# Replacements in a nanobody designed against a Burkholderiaceae CBS domain-containing protein

The starting design was a 125-residue nanobody (VHH), modelled with its CDR2 and CDR3 loops against a patch of loop and helical residues on a CBS domain-containing protein from Burkholderiaceae. All structures and effects described here came from computation, not from experiment.

Target sequence: MNAATLCTRAVATCGPQTPVVEAAEKMRGLHAGDLVVVREDQGVRMPVGVLTDRDIVLAVVSPDAEARTLFVGDMMSEPAVVAHGADDVWLLARRMRQHGVRRLPVVSDDGGLIGIVTLDDLIHAAANLLDELRLVAVRQPHLEDKRRV

Starting design: DVQLVESGGGLVQPGGSLRLSCAASGRTVSELPTGWFRQAPGKEREFVVAIHRYGYTKDAVSLEGRFTISRDNAKNTVYLQINSLRPEDTAVYYCASREGGKGPLSSLLYLADYWGQGTLVTVSS

Computed backbone of the complex, before any changes:
């Protein structure tokens, strides 16, 4: 299992030049707690950071700042901690833990955004593995009983 | 470390235009937020305009869009284009930037790590 097979292709994004109010509206409309911040270079969307709703709270609400004067690039987490398609689930989990992130944008070899993998994706993959192992144990006694007839 | 050298100041007529340069060394201009400030005689230094490393800009509303910042990564230089010059624009103009890290572009007003020595612009009355 690797990032290419686990990732979700539809990624909520914004740019560093996006007004923060517009980014917050996109979060609300998509029911997303974060956006991958991308820079376009010759048609390729390259991750440069991540904006979370917590980033907005800390940059706008806590200091009582005028939100309409601020841009995503003023407060986003950077650089973007990314994964590559071939990165296995073990490397993904370690990278999330080491960098304190719950999501990794997945990039192609040219740095272009191809998807996003989340802690929840990894947990679901691990749970599916455990369930398959459980079914082996349950199924084996059942098959042995049927053979002795 | 990072050094900033302003140039292009001088005596100009009202209504004229002038382009100031801020040549950077030690880092590339695309890696640091950079801004322009000015200090008229007897006044406090004030924000003019700044550019983020990602290219978006913020200017002082009171200057009515007459001040435009740009950069040339090949020459490692940030420019200030001043149009429709007025006598009240007479000041020493400073270039400033901030070493990496996060923060809004406005943080240059009080968190700049590097300052140039300034270049004088005089608009005849």
């Amino acid at each position: 299992m690797n990032a290419a097979t686990l990732c979700t292709r539809a990624v909520a994004t914004c740019g560093p030049q996006t007004p923060v109010v517009e980014a917050a509206e996109k979060m609300r409309g998509l029911h997303a707690g974060d956006l991958v911040v991308v820079r376009e270079d010759q048609g390729v969307r390259m991750p440069v950071g991540v904006l979370t709703d917590r980033d907005i709270v800390l940059a706008v609400v806590s200091p009582d700042a005028e939100a309409r004067t601020l841009f995503v690039g003023d407060m986003m987490s950077e650089p973007a901690v990314v994964a590559h398609g071939a990165d296995d689930v073990w490397l993904l989990a370690r990278r999330m833990r080491q960098h304190g992130v719950r999501r990794l944008p997945v990039v192609s070899d040219d740095g272009g955004l191809i998807g996003i993998v989340t802690l929840d994706d990894l947990i679901h993959a691990a749970a599916n593995l455990l369930d398959e192992l459980r079914l082996v144990a349950v199924r084996q006694p059942h098959l042995e009983d049927k053979r002795r007839v | 470390d990072v050094q900033l050298v302003e140039s292009g100041g001088g005596l100009v007529q009202p209504g004229g235009s002038l382009r100031l340069s801020c040549a950077a060394s030690g880092r590339t201009v695309s890696e640091l937020p950079t801004g322009w400030f000015r200090q008229a005689p007897g006044k406090e230094r004030e924000f003019v305009v700044a550019i983020h490393r990602y290219g978006y800009t913020k200017d002082a509303v009171s200057l009515e869009g007459r001040f435009t910042i740009s950069r040339d990564n090949a020459k490692n230089t940030v420019y200030l284009q001043i149009n429709s010059l007025r006598p009240e624009d007479t000041a020493v103009y400073y270039c400033a930037s901030r070493e990496g890290g996060k923060g809004p572009l406005s943080s240059l007003l009080y968190l700049a790590d590097y300052w140039g020595q300034g270049t004088l612009v005089t608009v005849s009355s």

Residues were numbered sequentially along each chain, without an antibody numbering scheme. In the binder's CDR2, His52 hydrogen-bonded to the backbone of target Gly73, and Arg53 formed a salt bridge with target Glu78. Binder Tyr54 lay against target Pro16, Val48 and Met76 and hydrogen-bonded to Glu78. Binder Tyr56 rested on target Pro16, Gln17, Phe71 and Gly73 and hydrogen-bonded to the backbone and side chain of Asp74. From CDR3, Pro104 contacted target Leu70.

1. Arg53Gly removed the binder side chain that paired with target Glu78. The mutant was predicted to bind more weakly than the starting design. It could not be placed reliably on the target, but glycine cannot form the salt bridge, and its flexibility may also have loosened CDR2.

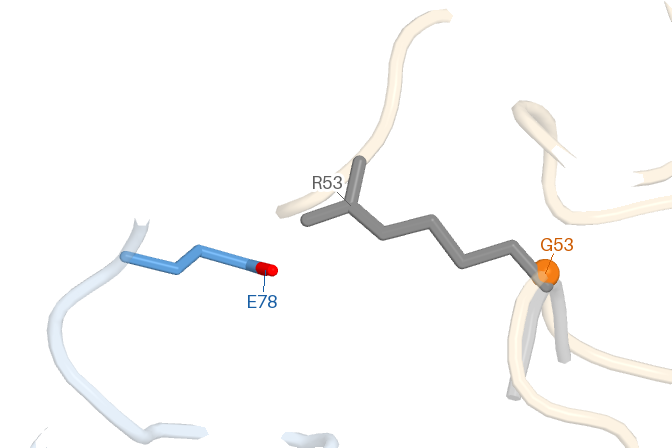
Arg53Gly is overlaid on the earlier pose beside target Glu78, with the old side chain in gray, the new residue in orange and target residues in blue. Each close-up shows one of several predicted models, with close polar atoms joined by dashes; some don't hold up in repeat predictions, and the text doesn't count them.

2. Leu105His changed a CDR3 residue that only grazed target Asp74. Predicted affinity fell, and no dependable binding arrangement emerged. So slight a contact did not explain the loss, although leucine may have helped to hold the loop in shape.

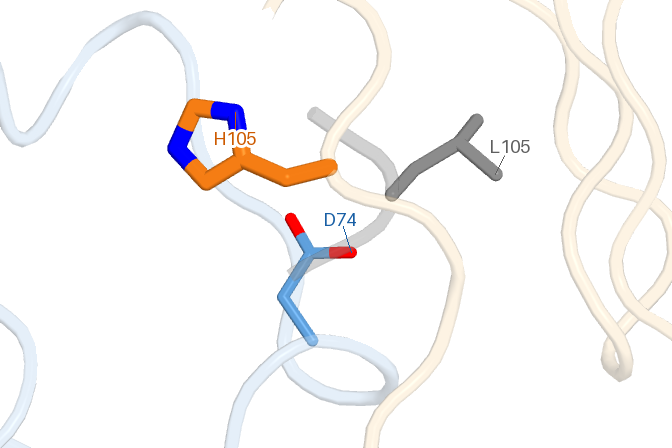
Leu105His is superimposed on the earlier pose near target Asp74.

3. Tyr54Thr replaced the CDR2 tyrosine that met target Pro16, Val48 and Met76 and hydrogen-bonded to Glu78. This was predicted to weaken binding. The new contacts were uncertain, but threonine was probably too short to cover the hydrophobic patch or to bring its own hydroxyl within reach of the glutamate.

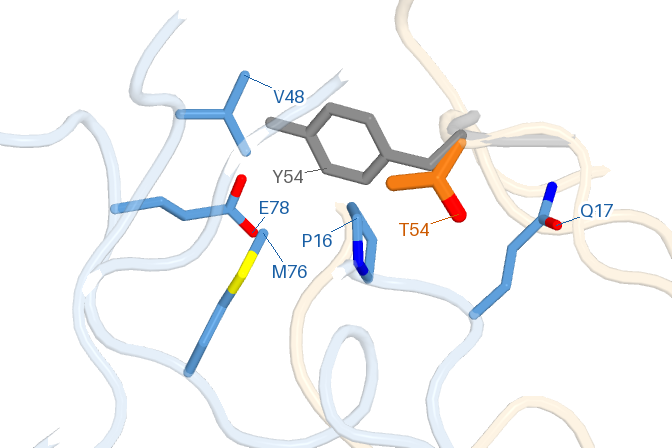
Tyr54Thr is shown on the earlier pose with target Pro16, Gln17, Val48, Met76 and Glu78.

4. Glu31Asp shortened an acidic CDR1 residue that had no persistent contact with the target. Predicted binding was essentially unchanged, and the replacement was not kept. Aspartate likewise stayed clear of the target, consistent with a conservative change outside the interface.

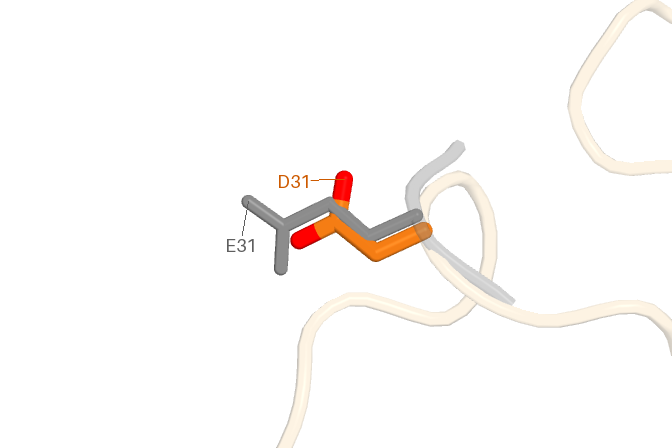
Glu31Asp is shown with no target residue near enough to draw.

5. Arg53Asn+Tyr54Ile altered both CDR2 partners of target Glu78, including the ring that covered target Pro16, Val48 and Met76. The mutant underperformed in silico, and its position on the target was unresolved. Asparagine lacks the positive charge, and isoleucine lacks both ring and hydroxyl, so either replacement could have been responsible.

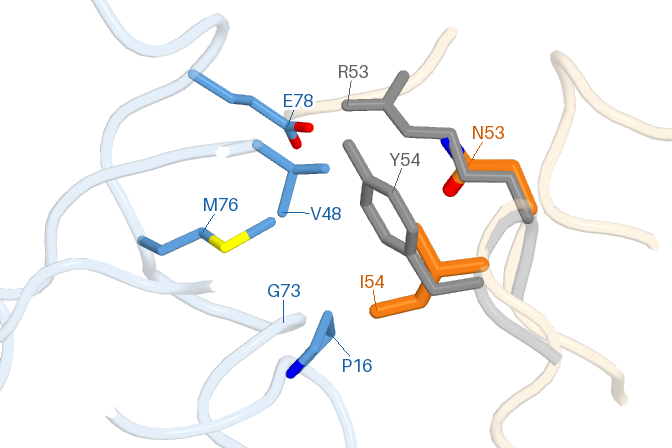
Arg53Asn+Tyr54Ile is overlaid on the earlier pose with target Pro16, Val48, Gly73, Met76 and Glu78.

6. Lys58Ala+Pro104Ser changed a CDR2 lysine without a lasting target contact and the CDR3 proline that sat against target Leu70. Together they were predicted to weaken binding. No reliable complex was obtained. Polar serine may have been a poor partner for the leucine, but its effect could not be separated from that of the alanine.

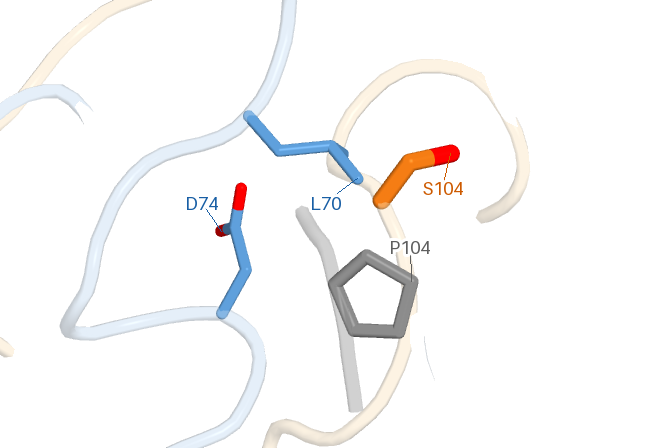
Pro104Ser is shown on the earlier pose beside target Leu70 and Asp74.

7. Gly103Gln added a polar side chain where CDR3 lightly touched target Asp74. The mutant was predicted to bind more weakly, and its contacts could not be assigned with confidence. Glycine permits close approaches and backbone angles that other residues disfavor, and the loop may have depended on either.

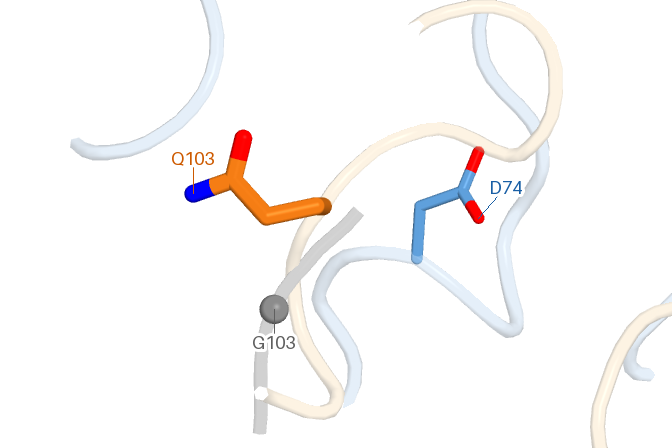
Gly103Gln is shown next to target Asp74.

8. Tyr54Trp+Gly103Phe enlarged the binder ring that contacted target Pro16, Val48, Met76 and Glu78, and added a ring at the glycine bordering target Asp74. Predicted affinity fell, with no well-defined placement. Tryptophan may have fitted the tyrosine's site poorly, or phenylalanine may have disturbed CDR3, as suspected for glutamine.

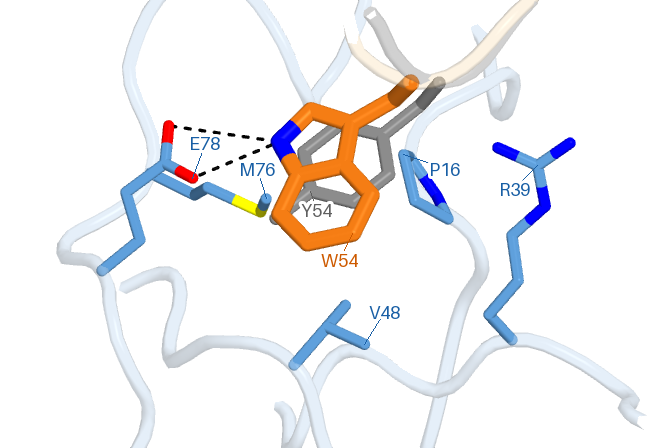
Tyr54Trp is shown among target Pro16, Arg39, Val48, Met76 and Glu78.

9. Gly103Arg put a positive charge at the binder position that brushed target Asp74. It underperformed in silico, leaving the starting design as the running best. Although arginine could in principle pair with the aspartate, no trustworthy model supported such a bridge. As with glutamine, the loss of glycine's small size or flexibility was a plausible cause.

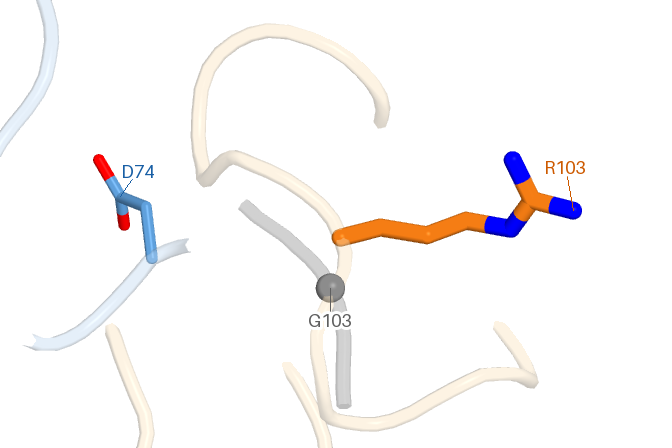
Gly103Arg is shown beside target Asp74.

10. Lys58Gln exchanged the CDR2 lysine, which had no regular partner on the target, for a neutral amide. This was predicted to strengthen binding greatly, and the mutant became the running best. Binder Gln58 made only a glancing contact with target Thr69, too little to explain the gain. Removing a charge at the edge of the interface may have eased the binder's approach. The earlier alanine had also removed that charge, but the accompanying Pro104Ser could have masked any benefit.

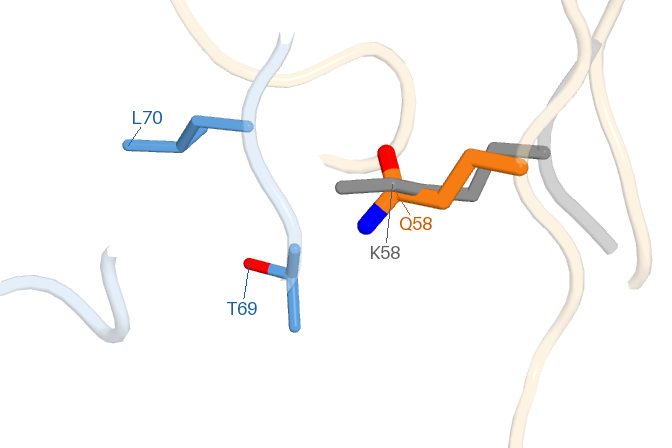
Lys58Gln is shown with target Thr69 and Leu70.

11. His52Leu+Tyr54Phe was made in the design carrying Gln58. There, binder His52 only skimmed target Gly73 and Asp74, while Tyr54 still covered target Pro16, Val48 and Met76 and hydrogen-bonded to Glu78. Predicted affinity fell sharply, and the binding arrangement became uncertain. Phenylalanine keeps the ring but lacks the hydroxyl, which suggested that the bond to Glu78 mattered, although the loss of the histidine could equally have contributed.

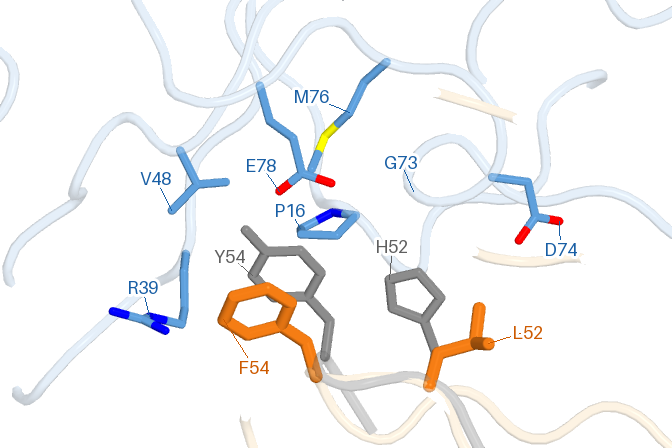
His52Leu+Tyr54Phe is overlaid on the earlier pose with target Pro16, Arg39, Val48, Gly73, Asp74, Met76 and Glu78.

12. Pro33Asn+Pro104Ala replaced a CDR1 proline with no sustained target contact and the CDR3 proline resting on target Leu70. The mutant was predicted to bind more tightly and became the running best, carrying both replacements forward with Gln58. Binder Asn33 gained no steady contact, and Ala104 touched target Leu70 and Asp74 only lightly, so these contacts did not account for the improvement. Without a proline constraint, one or both loops may have settled more favorably. Serine had also lifted that constraint at position 104, but it is more polar and came with a different partner replacement. Neither Pro33Asn nor Pro104Ala was tested alone.

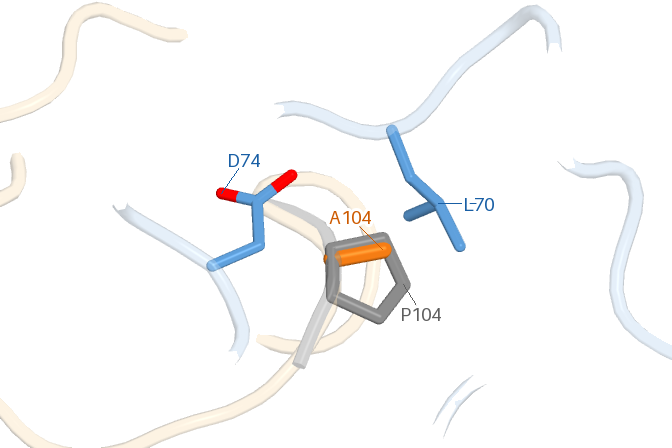
Pro104Ala is shown with target Leu70 and Asp74.

13. Tyr54Met+Gly103Leu changed the binder tyrosine contacting target Pro16, Val48, Met76 and Glu78, along with the glycine, which now shared a backbone-to-backbone hydrogen bond with target Asp74. The pair was predicted to weaken binding severely. No dependable structure was obtained. Methionine offers neither a flat ring nor a hydroxyl, and leucine may have held the two backbones apart, so both were plausible causes.

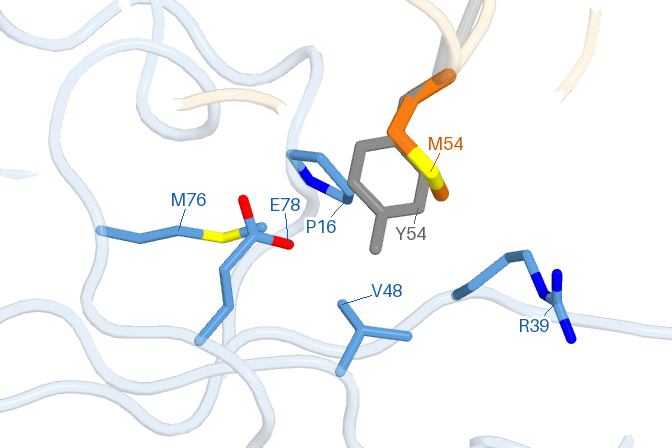
Tyr54Met is superimposed on the earlier pose with target Pro16, Arg39, Val48, Met76 and Glu78.

14. Tyr56Phe+Ala104Phe placed phenylalanines in CDR2 and CDR3. The tyrosine had lain against target Pro16, Gln17, Phe71, Gly73 and Asp74, hydrogen-bonding to the aspartate's backbone and side chain, while the alanine had grazed target Leu70 and Asp74. The mutant was predicted to bind much more weakly. Binder Phe56 kept the same neighbors but lost the hydrogen bonds, and Phe104 settled against target Ala65 and Leu70. Elsewhere, hydrogen bonds appeared between binder His52 and the backbone of target Gly73, and between the backbone of binder Tyr54 and target Gln17. Binder Lys102 also gained a salt bridge with target Asp55. These gains did not compensate. Loss of the hydroxyl's bonds was a likely cause, although the bulk at position 104 may also have shifted CDR3 unfavorably.

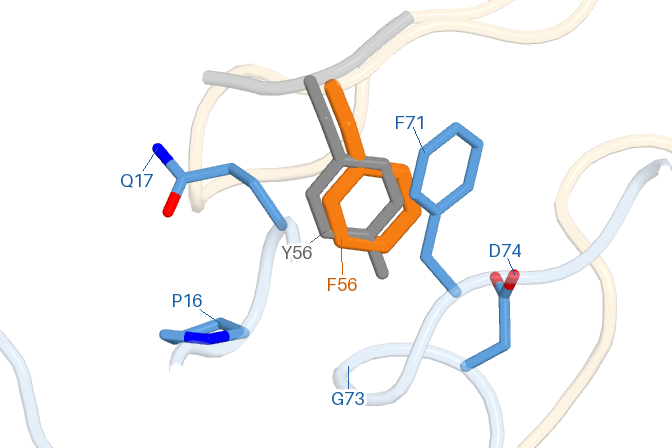
Tyr56Phe is shown among target Pro16, Gln17, Phe71, Gly73 and Asp74.

15. Lys102Glu reversed the charge of a CDR3 residue that lay against target Met75 in the running best. The mutant underperformed in silico by a wide margin and could not be positioned with confidence. Glutamate has a shorter hydrocarbon stretch to offer the methionine, and its charge may have been repelled by nearby target Asp74.

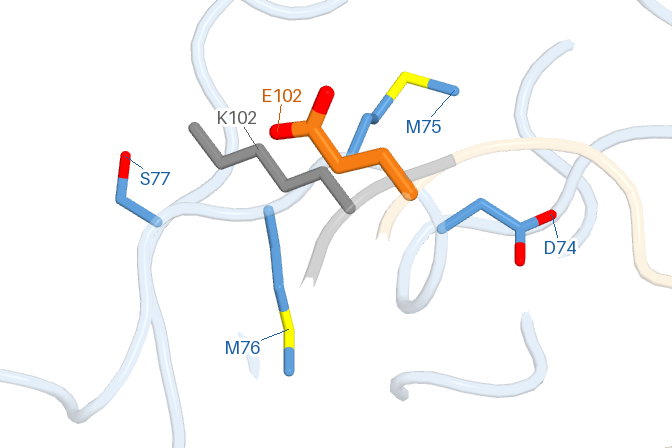
Lys102Glu is overlaid on the earlier pose with target Asp74, Met75, Met76 and Ser77.

The best design overall was mutant 12, which carried Pro33Asn+Lys58Gln+Pro104Ala. It was predicted to bind much more tightly than the starting design, and its interface was modelled with moderate confidence.

Final design: DVQLVESGGGLVQPGGSLRLSCAASGRTVSELNTGWFRQAPGKEREFVVAIHRYGYTQDAVSLEGRFTISRDNAKNTVYLQINSLRPEDTAVYYCASREGGKGALSSLLYLADYWGQGTLVTVSS

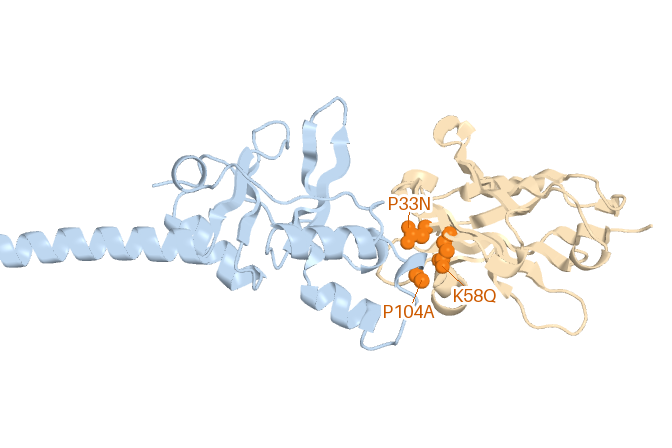
The whole final complex is shown with the target in pale blue, the binder in pale orange and the side chains that differ from the start as orange spheres.

Against this target, the predictions favored a binder that combined aromatic packing with polar bonds to target Asp74 and Glu78. CDR2 carried most of the interface. Position 53 supplied a positive arginine for target Glu78, position 54 a tyrosine that covered target Pro16, Val48 and Met76 while bonding to Glu78, and position 56 a tyrosine that lay near target Phe71 while bonding to Asp74. In CDR3, the predictions favored lysine at 102 against target Met75 and glycine at 103 against the backbone of target Asp74.

The predicted gains came from outside this core, with neutral glutamine at binder position 58 and, as a pair, asparagine at 33 and alanine at 104. The predictions argued against removing Arg53, shrinking Tyr54, adding a large side chain at 103, making 102 acidic or replacing Leu105 with histidine. They also favored keeping both tyrosines over other aromatic residues, although that evidence came only from paired replacements.